Q: What is the target, and where does the binder sit on it?

A: The target is the ribosome-associated translation inhibitor RaiA, from a bacterium of the PVC group. The site is mostly helical, with a short stretch of loop beside it, and the binder is a nanobody. All structures and mutational effects here come from computation, and none from experiment.

Q: Here is the target sequence: MAIEVTMRHSDVRIESLKDYAEARMEKLQKRFPKVTSINIVIDVDAKKRMYMCEVVANRLGETAVGAKEFSESGKSVIDAAAARAERQLLKWRVKARKGSVRKQRAASVKNA

And here is the starting nanobody: EVQLVESGGGLVQAGGSLRLSCVASGITLSGSLNAWYRQPPGNERDWVATIYNGRITYADSVKGRFTVSRDNAKNTLYLQMNSLEPEDTATYYCWDLNAEIWGQGTLVTVSS

Backbone model:
């Protein structure tokens, strides 16, 4: 299990946000065992008082899932990015079960 | 009104001990991430320790000497500081992630 938290700019709460982000990503990984690693980046623009959070969840043998969010709250931006990543992981799980049936249908070109 | 109030600071000799308290009102500490920070005179606020989701983490400089605990019935966060050194001199602040608020701070002075 590998969760990597990166803080790009200094924020007085940086270590506490790191701990929160790590715990939140652990919950995500437990729910989706095919996720082999998660990278989460948190950045802040102090002048605009805006946080950015980007989550990339890597999966064995599949395309990585990515989510990026912005908020004036460090907690909220982490929650939002995690929720978006979770929705993408759920979508892929459902699509993988259904998509193979639809691949067999080929479009017919009759009027060309 | 939502607030955090630190107490227990004072003057102590090197090698001594102090216990800080942070009493929360208007919010509940359980279920949130709580942290201790400190600001040495003329320096920036530094992270000391975090308690969240049954996990406690410490800055390397205080590990083994400081202990965080939380009494949920009293809605109070504690910092037990042992083997104090002059470098521990600072104003100590508690912080709550859910409300994103600081306390007013309590001054700890460690003399040689």
């Amino acid at each position: 299990m590998a969760i990597e938290v990166t803080m790009r700019h200094s924020d007085v709460r940086i270590e506490s946000l790191k701990d929160y982000a790590e715990a939140r990503m652990e919950k995500l990984q437990k729910r989706f065992p095919k996720v082999t690693s998660i990278n989460i980046v948190i950045d802040v623009d102090a002048k605009k008082r805006m946080y950015m959070c980007e989550v990339v969840a890597n999966r064995l043998g599949e395309t990585a899932v990515g989510a990026k969010e912005f908020s004036e709250s460090g907690k909220s931006v982490i929650d939002a990015a995690a929720a978006r990543a979770e929705r993408q992981l759920l979508k892929w799980r459902v699509k993988a079960r259904k998509g193979s049936v639809r691949k067999q249908r080929a479009a017919s070109v009759k009027n060309a | 009104e939502v607030q955090l109030v630190e107490s227990g600071g004072g003057l102590v000799q090197a090698g001594g001990s102090l216990r800080l308290s942070c009493v929360a009102s208007g919010i509940t500490l359980s279920g949130s991430l709580n942290a201790w920070y400190r600001q040495p005179p003329g320096n920036e606020r530094d992270w000391v320790a975090t308690i969240y989701n049954g996990r406690i983490t410490y800055a390397d400089s205080v590990k083994g000497r400081f202990t965080v605990s939380r009494d949920n019935a009293k809605n109070t966060l504690y910092l037990q500081m042992n083997s104090l050194e002059p470098e521990d001199t600072a104003t100590y602040y508690c912080w709550d992630l859910n409300a994103e608020i600081w306390g007013q701070g309590t001054l700890v002075t460690v003399s040689s």

With each chain numbered sequentially, not by an antibody scheme, how do the two meet?

A: The site runs from target V12 and R13, in the loop, along a helical stretch to E26, and also includes K75. The nanobody's framework residues Y37, R45, W47 and W102 cover the end around target V12 to S16. L33 in CDR1 lies against target S16, D19 and Y20. CDR2 faces target D19, E22, A23 and E26, while CDR3 reaches R13, Y20 and the region of K75. Each mutant is built on the incumbent, the best design so far, and compared with it.

Q: What does T50→D do in the nanobody's CDR2?

A: It is predicted to be deleterious. T50 hydrogen-bonds to target S16 and D19, whereas the aspartate mutant has no reliable binding mode. Placing a carboxylate next to that of D19 probably causes repulsion. The starting design remains the incumbent.

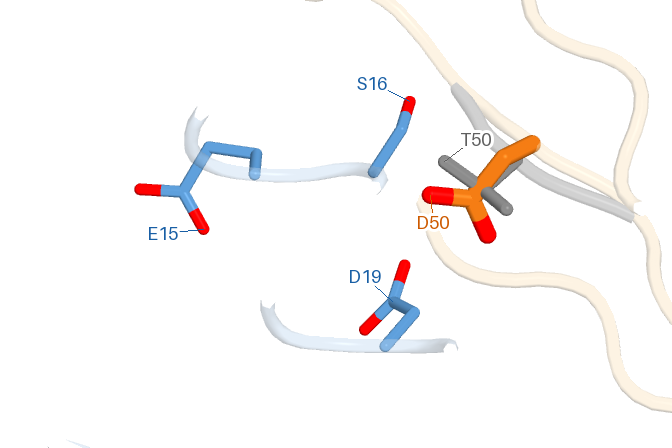
T50→D near target E15, S16 and D19, with the old side chain in gray, the new one in orange and target residues in blue. Dashes in these pictures mark polar contacts in a single prediction; the discussion ignores those that don't recur across predictions.

Q: And T57→K, in the same loop?

A: This mutation is expected to enhance affinity. T57 offers a hydrogen bond to target D19, but lysine lies against D19 and forms salt bridges with both D19 and E22. A long, positive side chain seems well suited to acids spaced one helical turn apart. Elsewhere, nanobody E100 gains a hydrogen bond to the backbone of target K75. K57 is carried forward.

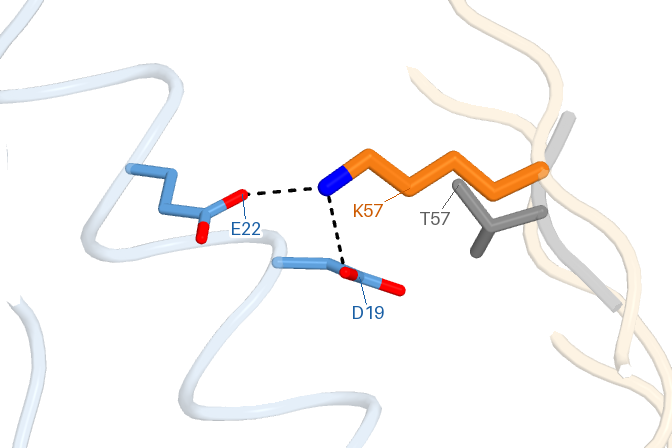
T57→K with target D19 and E22.

Q: How does R55→T/K57→R/L97→Y compare?

A: It ranks far worse, and its placement on the target is uncertain. In the incumbent, R55 pairs with target E22 and E26, K57 pairs with D19 and E22, and L97 in CDR3 rests on Y20 and K75. The mutant removes one positive charge, reshapes another and puts a ring in place of leucine. Their separate effects cannot be read from this combination.

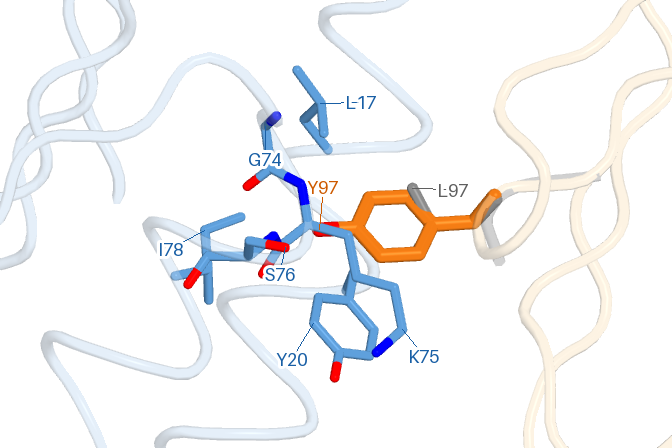
The L97→Y mutation among target residues including L17, Y20 and K75.

Q: What about W95→Y/L97→I/E100→N, all in CDR3?

A: The combination is predicted to be beneficial. Y95 touches target R13 and S16, where the incumbent's tryptophan touches only R13. I97 keeps leucine's nonpolar contact with target Y20 and K75. N100 gives up glutamate's hydrogen bonds to target S73 and the K75 backbone, and bonds to R13 instead. The loop may fit the R13 end of the site better, though no single mutation can take the credit. All three join the incumbent.

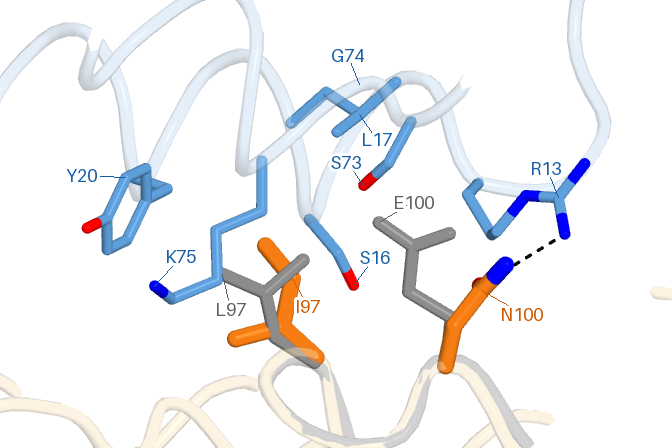
L97→I and E100→N with nearby target residues, including R13, Y20, S73 and K75.

Q: What happens with I97→Y alone?

A: It is expected to reduce affinity sharply. Isoleucine sits against target Y20 and K75, and with tyrosine no dependable complex emerges. Since leucine and isoleucine both fit, the space probably suits an aliphatic side chain better than a long, rigid ring. This may also have contributed to the result for the earlier mutant containing Y97.

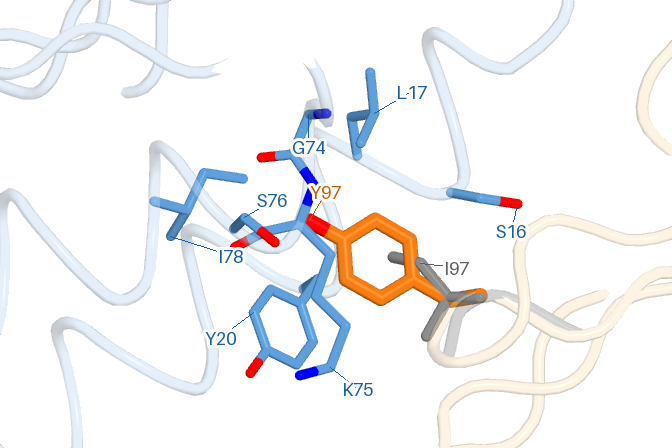
I97→Y beside target L17, Y20 and K75.

Q: Back in CDR2, what is the effect of K57→Q?

A: The mutant ranks far worse. Lysine's salt bridges to target D19 and E22 are unavailable to a neutral amide, and the binding mode becomes uncertain. Glutamine retains much of the length and can donate hydrogen bonds, so charge is the likely difference.

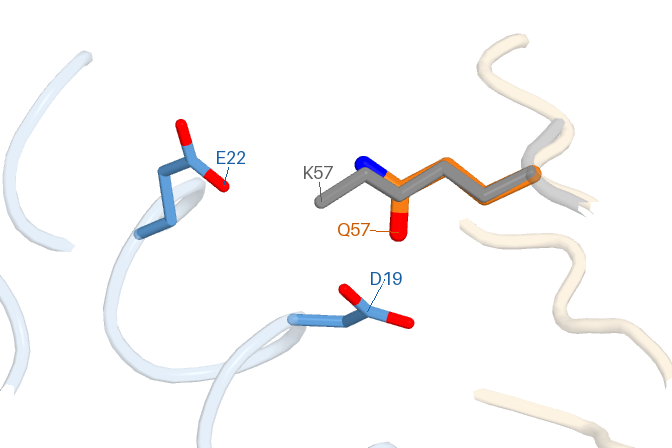
K57→Q alongside target D19 and E22.

Q: How does T50→V fare?

A: It is predicted to be strongly deleterious. The incumbent's T50 touches and hydrogen-bonds to target D19, while the valine mutant cannot be placed with confidence. Valine has almost the same shape but carries a methyl in place of the hydroxyl, which suggests that the hydrogen bond matters. Taken with the aspartate result, this points to a need for a hydrogen-bond donor here.

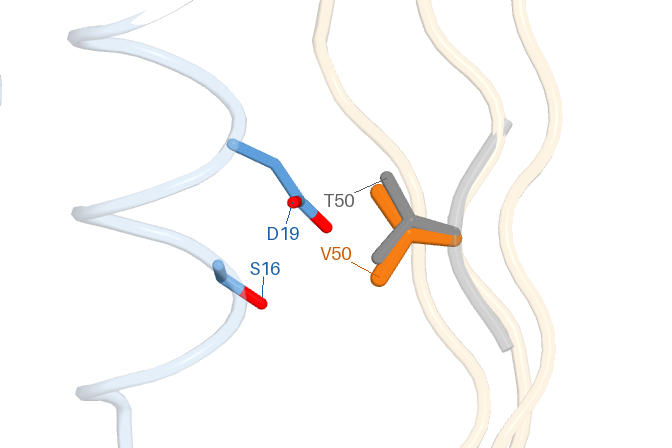
T50→V next to target S16 and D19.

Q: What of L33→S/N53→E/I97→Y, with a mutation in each CDR?

A: A large loss of affinity is expected, and no trustworthy pose results. Serine is too short to cover target S16, D19 and Y20 as L33 does. N53 has no consistent target contact, but glutamate adds negative charge to a loop facing acids. Y97, replacing the isoleucine on target Y20 and K75, is already very unfavorable alone, so little can be concluded about the other two.

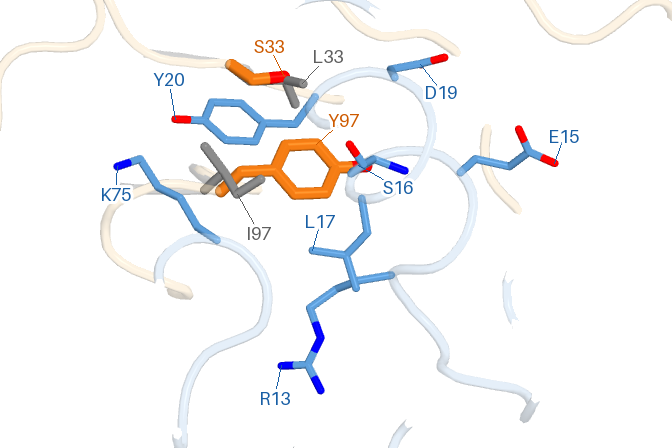
L33→S and I97→Y with target residues including S16, D19, Y20 and K75.

Q: And R55→N/K57→N/Y95→W?

A: This mutant ranks far below the incumbent, with no well-defined binding mode. The two asparagines remove the positive charges that pair with target D19, E22 and E26, and tryptophan replaces the tyrosine lying on R13 and S16. W95 is compatible with the interface in earlier designs, so the lost charges are the likelier cause, although the mutations are not separated here.

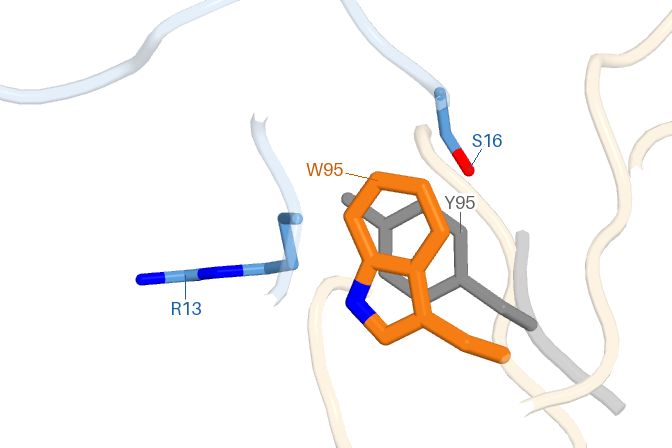
The Y95→W mutation with target R13 and S16.

Q: What does Y52→H do in CDR2?

A: It is predicted to be highly deleterious. Y52 packs against target Y20 and A23. With histidine the nanobody adopts a different pose, in which residue 52 touches D19, E22 and A23 and no longer Y20. The smaller, more polar ring may cover that nonpolar patch too poorly to hold the original orientation.

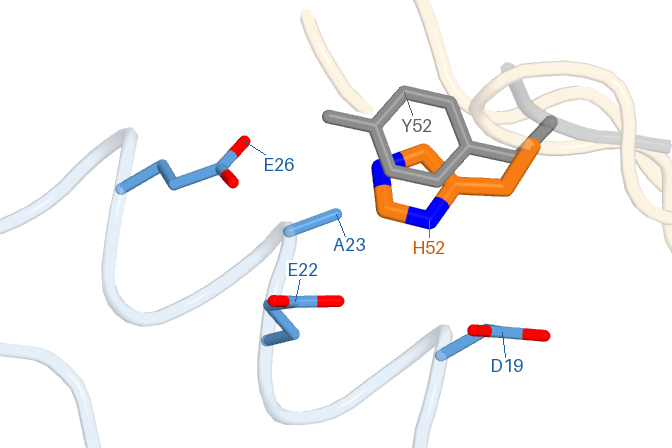
Y52→H with target D19, E22, A23 and E26.

Q: What is the outcome of L33→S/N53→K/N98→R?

A: It ranks much worse, and the nanobody docks differently. L33's packing on target S16, D19 and Y20 gives way to hydrogen bonds from S33 to target E4. N98 in CDR3 lies against target K75, whereas R98 touches E4 and hydrogen-bonds to T6. Residue 53 has no stable contact in either form. These new bonds belong to another binding mode and are no sign of improvement. Losing the leucine may contribute, but that change is not isolated.

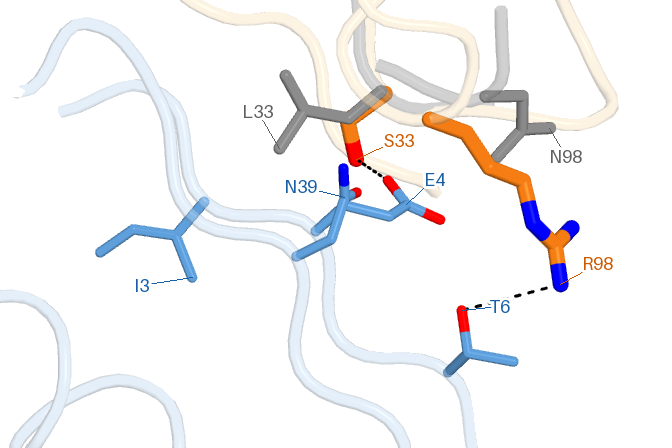
L33→S and N98→R with target I3, E4, T6 and N39.

Q: How does T50→N compare?

A: Asparagine is expected to enhance affinity. Where the incumbent's threonine hydrogen-bonds to target D19, N50 keeps that bond and also bonds to S16 and the backbone of E15. Its neutral amide can both donate and accept, which plausibly explains why it suits a spot that aspartate and valine do not. Nearby, nanobody Y37 now touches target R13, R55 gains a salt bridge to D19, and K57 packs against D19. This mutant becomes the incumbent.

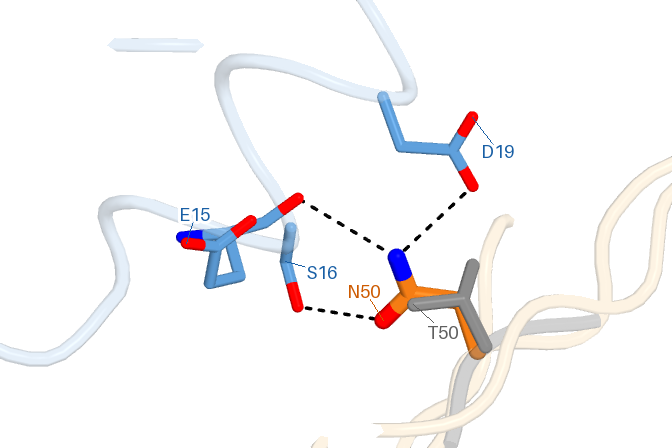
T50→N with target E15, S16 and D19.

Q: What about I97→D/N98→G/N100→D in CDR3?

A: The set is predicted to be severely deleterious, leaving the pose unresolved. I97 packs on target Y20 and K75, N98 touches K75, and N100 hydrogen-bonds to R13. Acids might seem good partners for R13 and K75, but D97 sacrifices nonpolar surface and glycine may loosen the loop. Which change matters most is unclear.

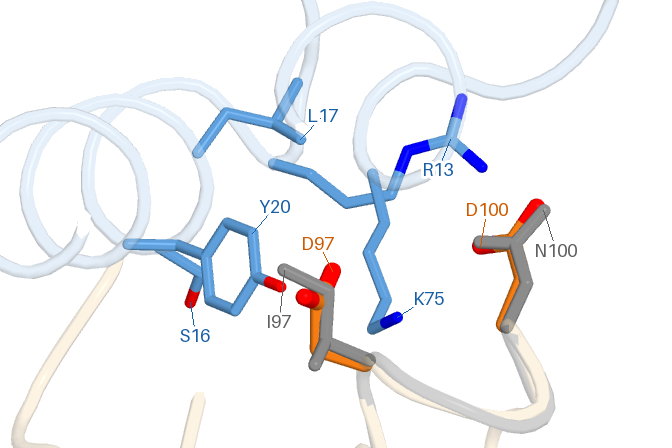
I97→D and N100→D near target R13, Y20 and K75.

Q: What follows from Y52→K?

A: Affinity is expected to fall steeply. Tyrosine's contact with target Y20 and A23 disappears, and the nanobody moves to another pose, where K52 forms a salt bridge with E4 and a hydrogen bond to the backbone of V5. Positive charge is evidently not useful everywhere in CDR2, and this position seems to need a broad packing surface.

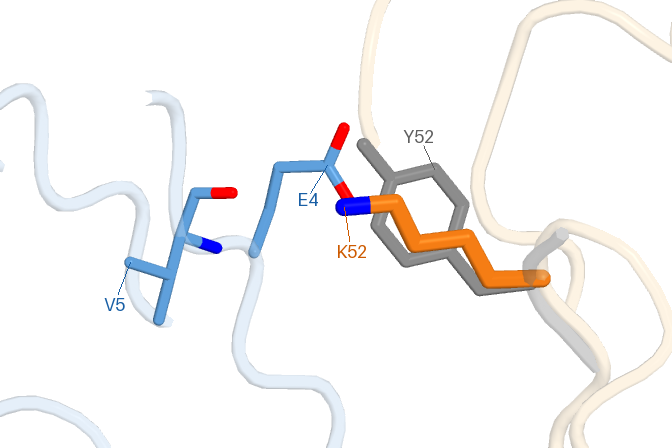
Y52→K with target E4 and V5.

Q: And R55→L?

A: It ranks far worse. R55 forms salt bridges with target D19, E22 and E26 and also rests on A23, while the leucine mutant has no convincing pose. Leucine could in principle pack on alanine, but it offers the acids nothing. This single mutation suggests that arginine's charged, far-reaching tip is important.

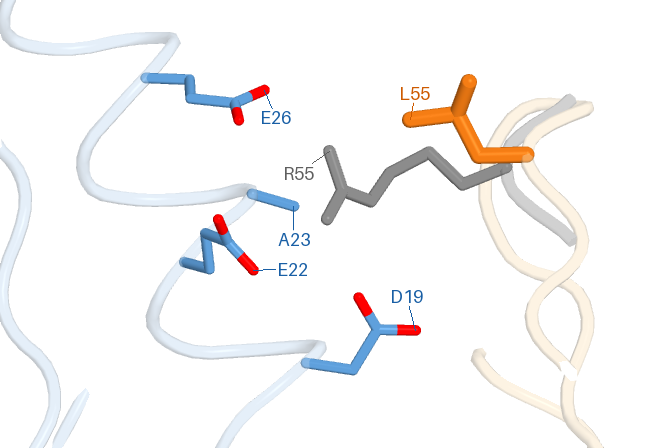
R55→L among target D19, E22, A23 and E26.

Q: What is predicted for Y52→V?

A: The mutation is strongly deleterious in the prediction. Unlike tyrosine on target Y20 and A23, valine makes no lasting contact. The pose shifts, and nanobody Y37 and R55 lose their packing on target R13 and A23, respectively. Being nonpolar is apparently not enough. Together with histidine and lysine, valine suggests that a large aromatic ring helps position the whole nanobody.

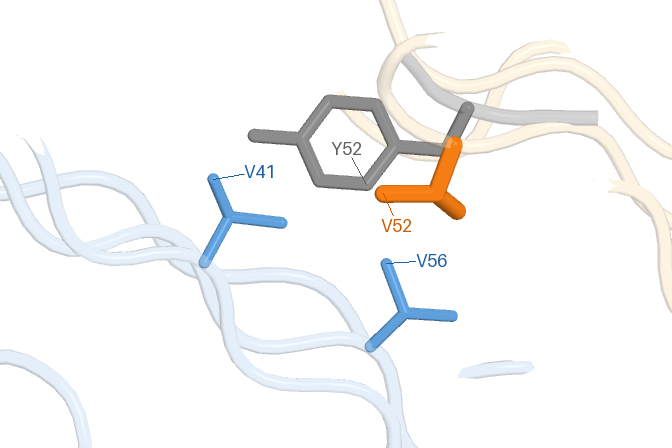
Y52→V shown with target V41 and V56.

Q: How does Y52→H/R55→Y/N98→I rank?

A: It ranks far worse, without a reliable complex. It alters the ring on target Y20 and A23, removes the arginine pairing with D19, E22 and E26, and makes the side chain beside K75 nonpolar. H52 alone is very unfavorable, as is leucine at 55, so either CDR2 change could account for this. The effect of I98 remains unknown.

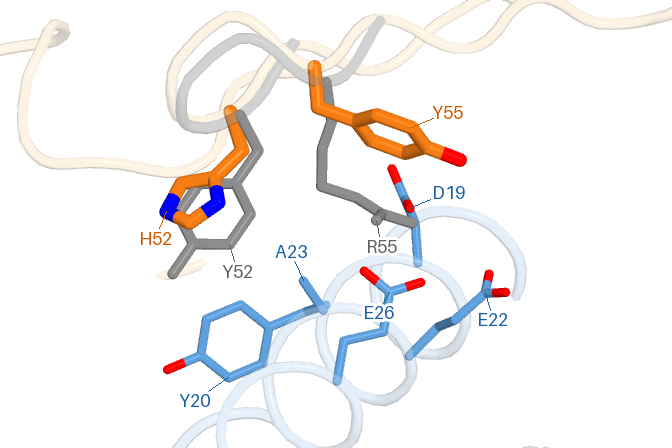
Y52→H and R55→Y with target D19, Y20, E22, A23 and E26.

Q: What does K57→N do?

A: It is expected to reduce affinity greatly. K57 lies along target D19 and pairs with D19 and E22, and with asparagine the pose is in doubt. As with glutamine, a neutral amide seems a poor substitute for the charge. The side chain favored at 50 thus does not transfer to 57, although both face D19.

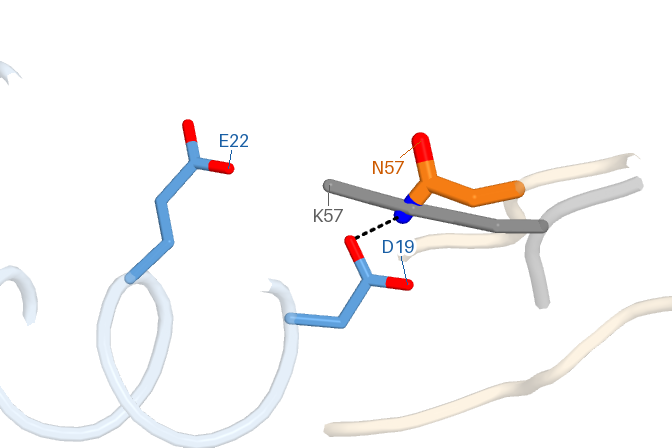
K57→N beside target D19 and E22.

Q: Which design is the best overall?

A: It is the incumbent carrying T50→N/T57→K/W95→Y/L97→I/E100→N. It ranks far better than the start and has a confidently predicted interface, though whether it really binds is unknown.

Its sequence is: EVQLVESGGGLVQAGGSLRLSCVASGITLSGSLNAWYRQPPGNERDWVANIYNGRIKYADSVKGRFTVSRDNAKNTLYLQMNSLEPEDTATYYCYDINANIWGQGTLVTVSS

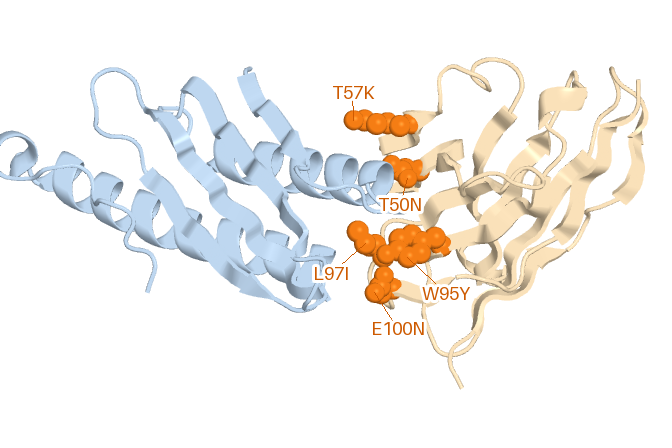
The final complex, with the target in pale blue, the nanobody in pale orange and the side chains that differ from the start as orange spheres.

Q: What does this target want from a binder?

A: The predictions favor positive side chains facing target D19, E22 and E26, supplied by nanobody R55 and K57. At 50 they favor a neutral hydrogen-bond donor, with asparagine the best of those tried, reaching target S16, D19 and the E15 backbone. Around target Y20 they favor close packing, with tyrosine at 52 extending to A23 and an aliphatic residue at 97 extending to K75.

Nanobody Y95 and N100 meet target R13, but are favored only as a set with I97. L33 on the helix and the framework contacts from Y37, R45, W47 and W102 persist in the best design, although none is tested alone.

The predictions argue against an acidic or purely nonpolar residue at 50, removing the charge at 55 or 57, replacing Y52 with a smaller or charged side chain, and putting tyrosine at 97.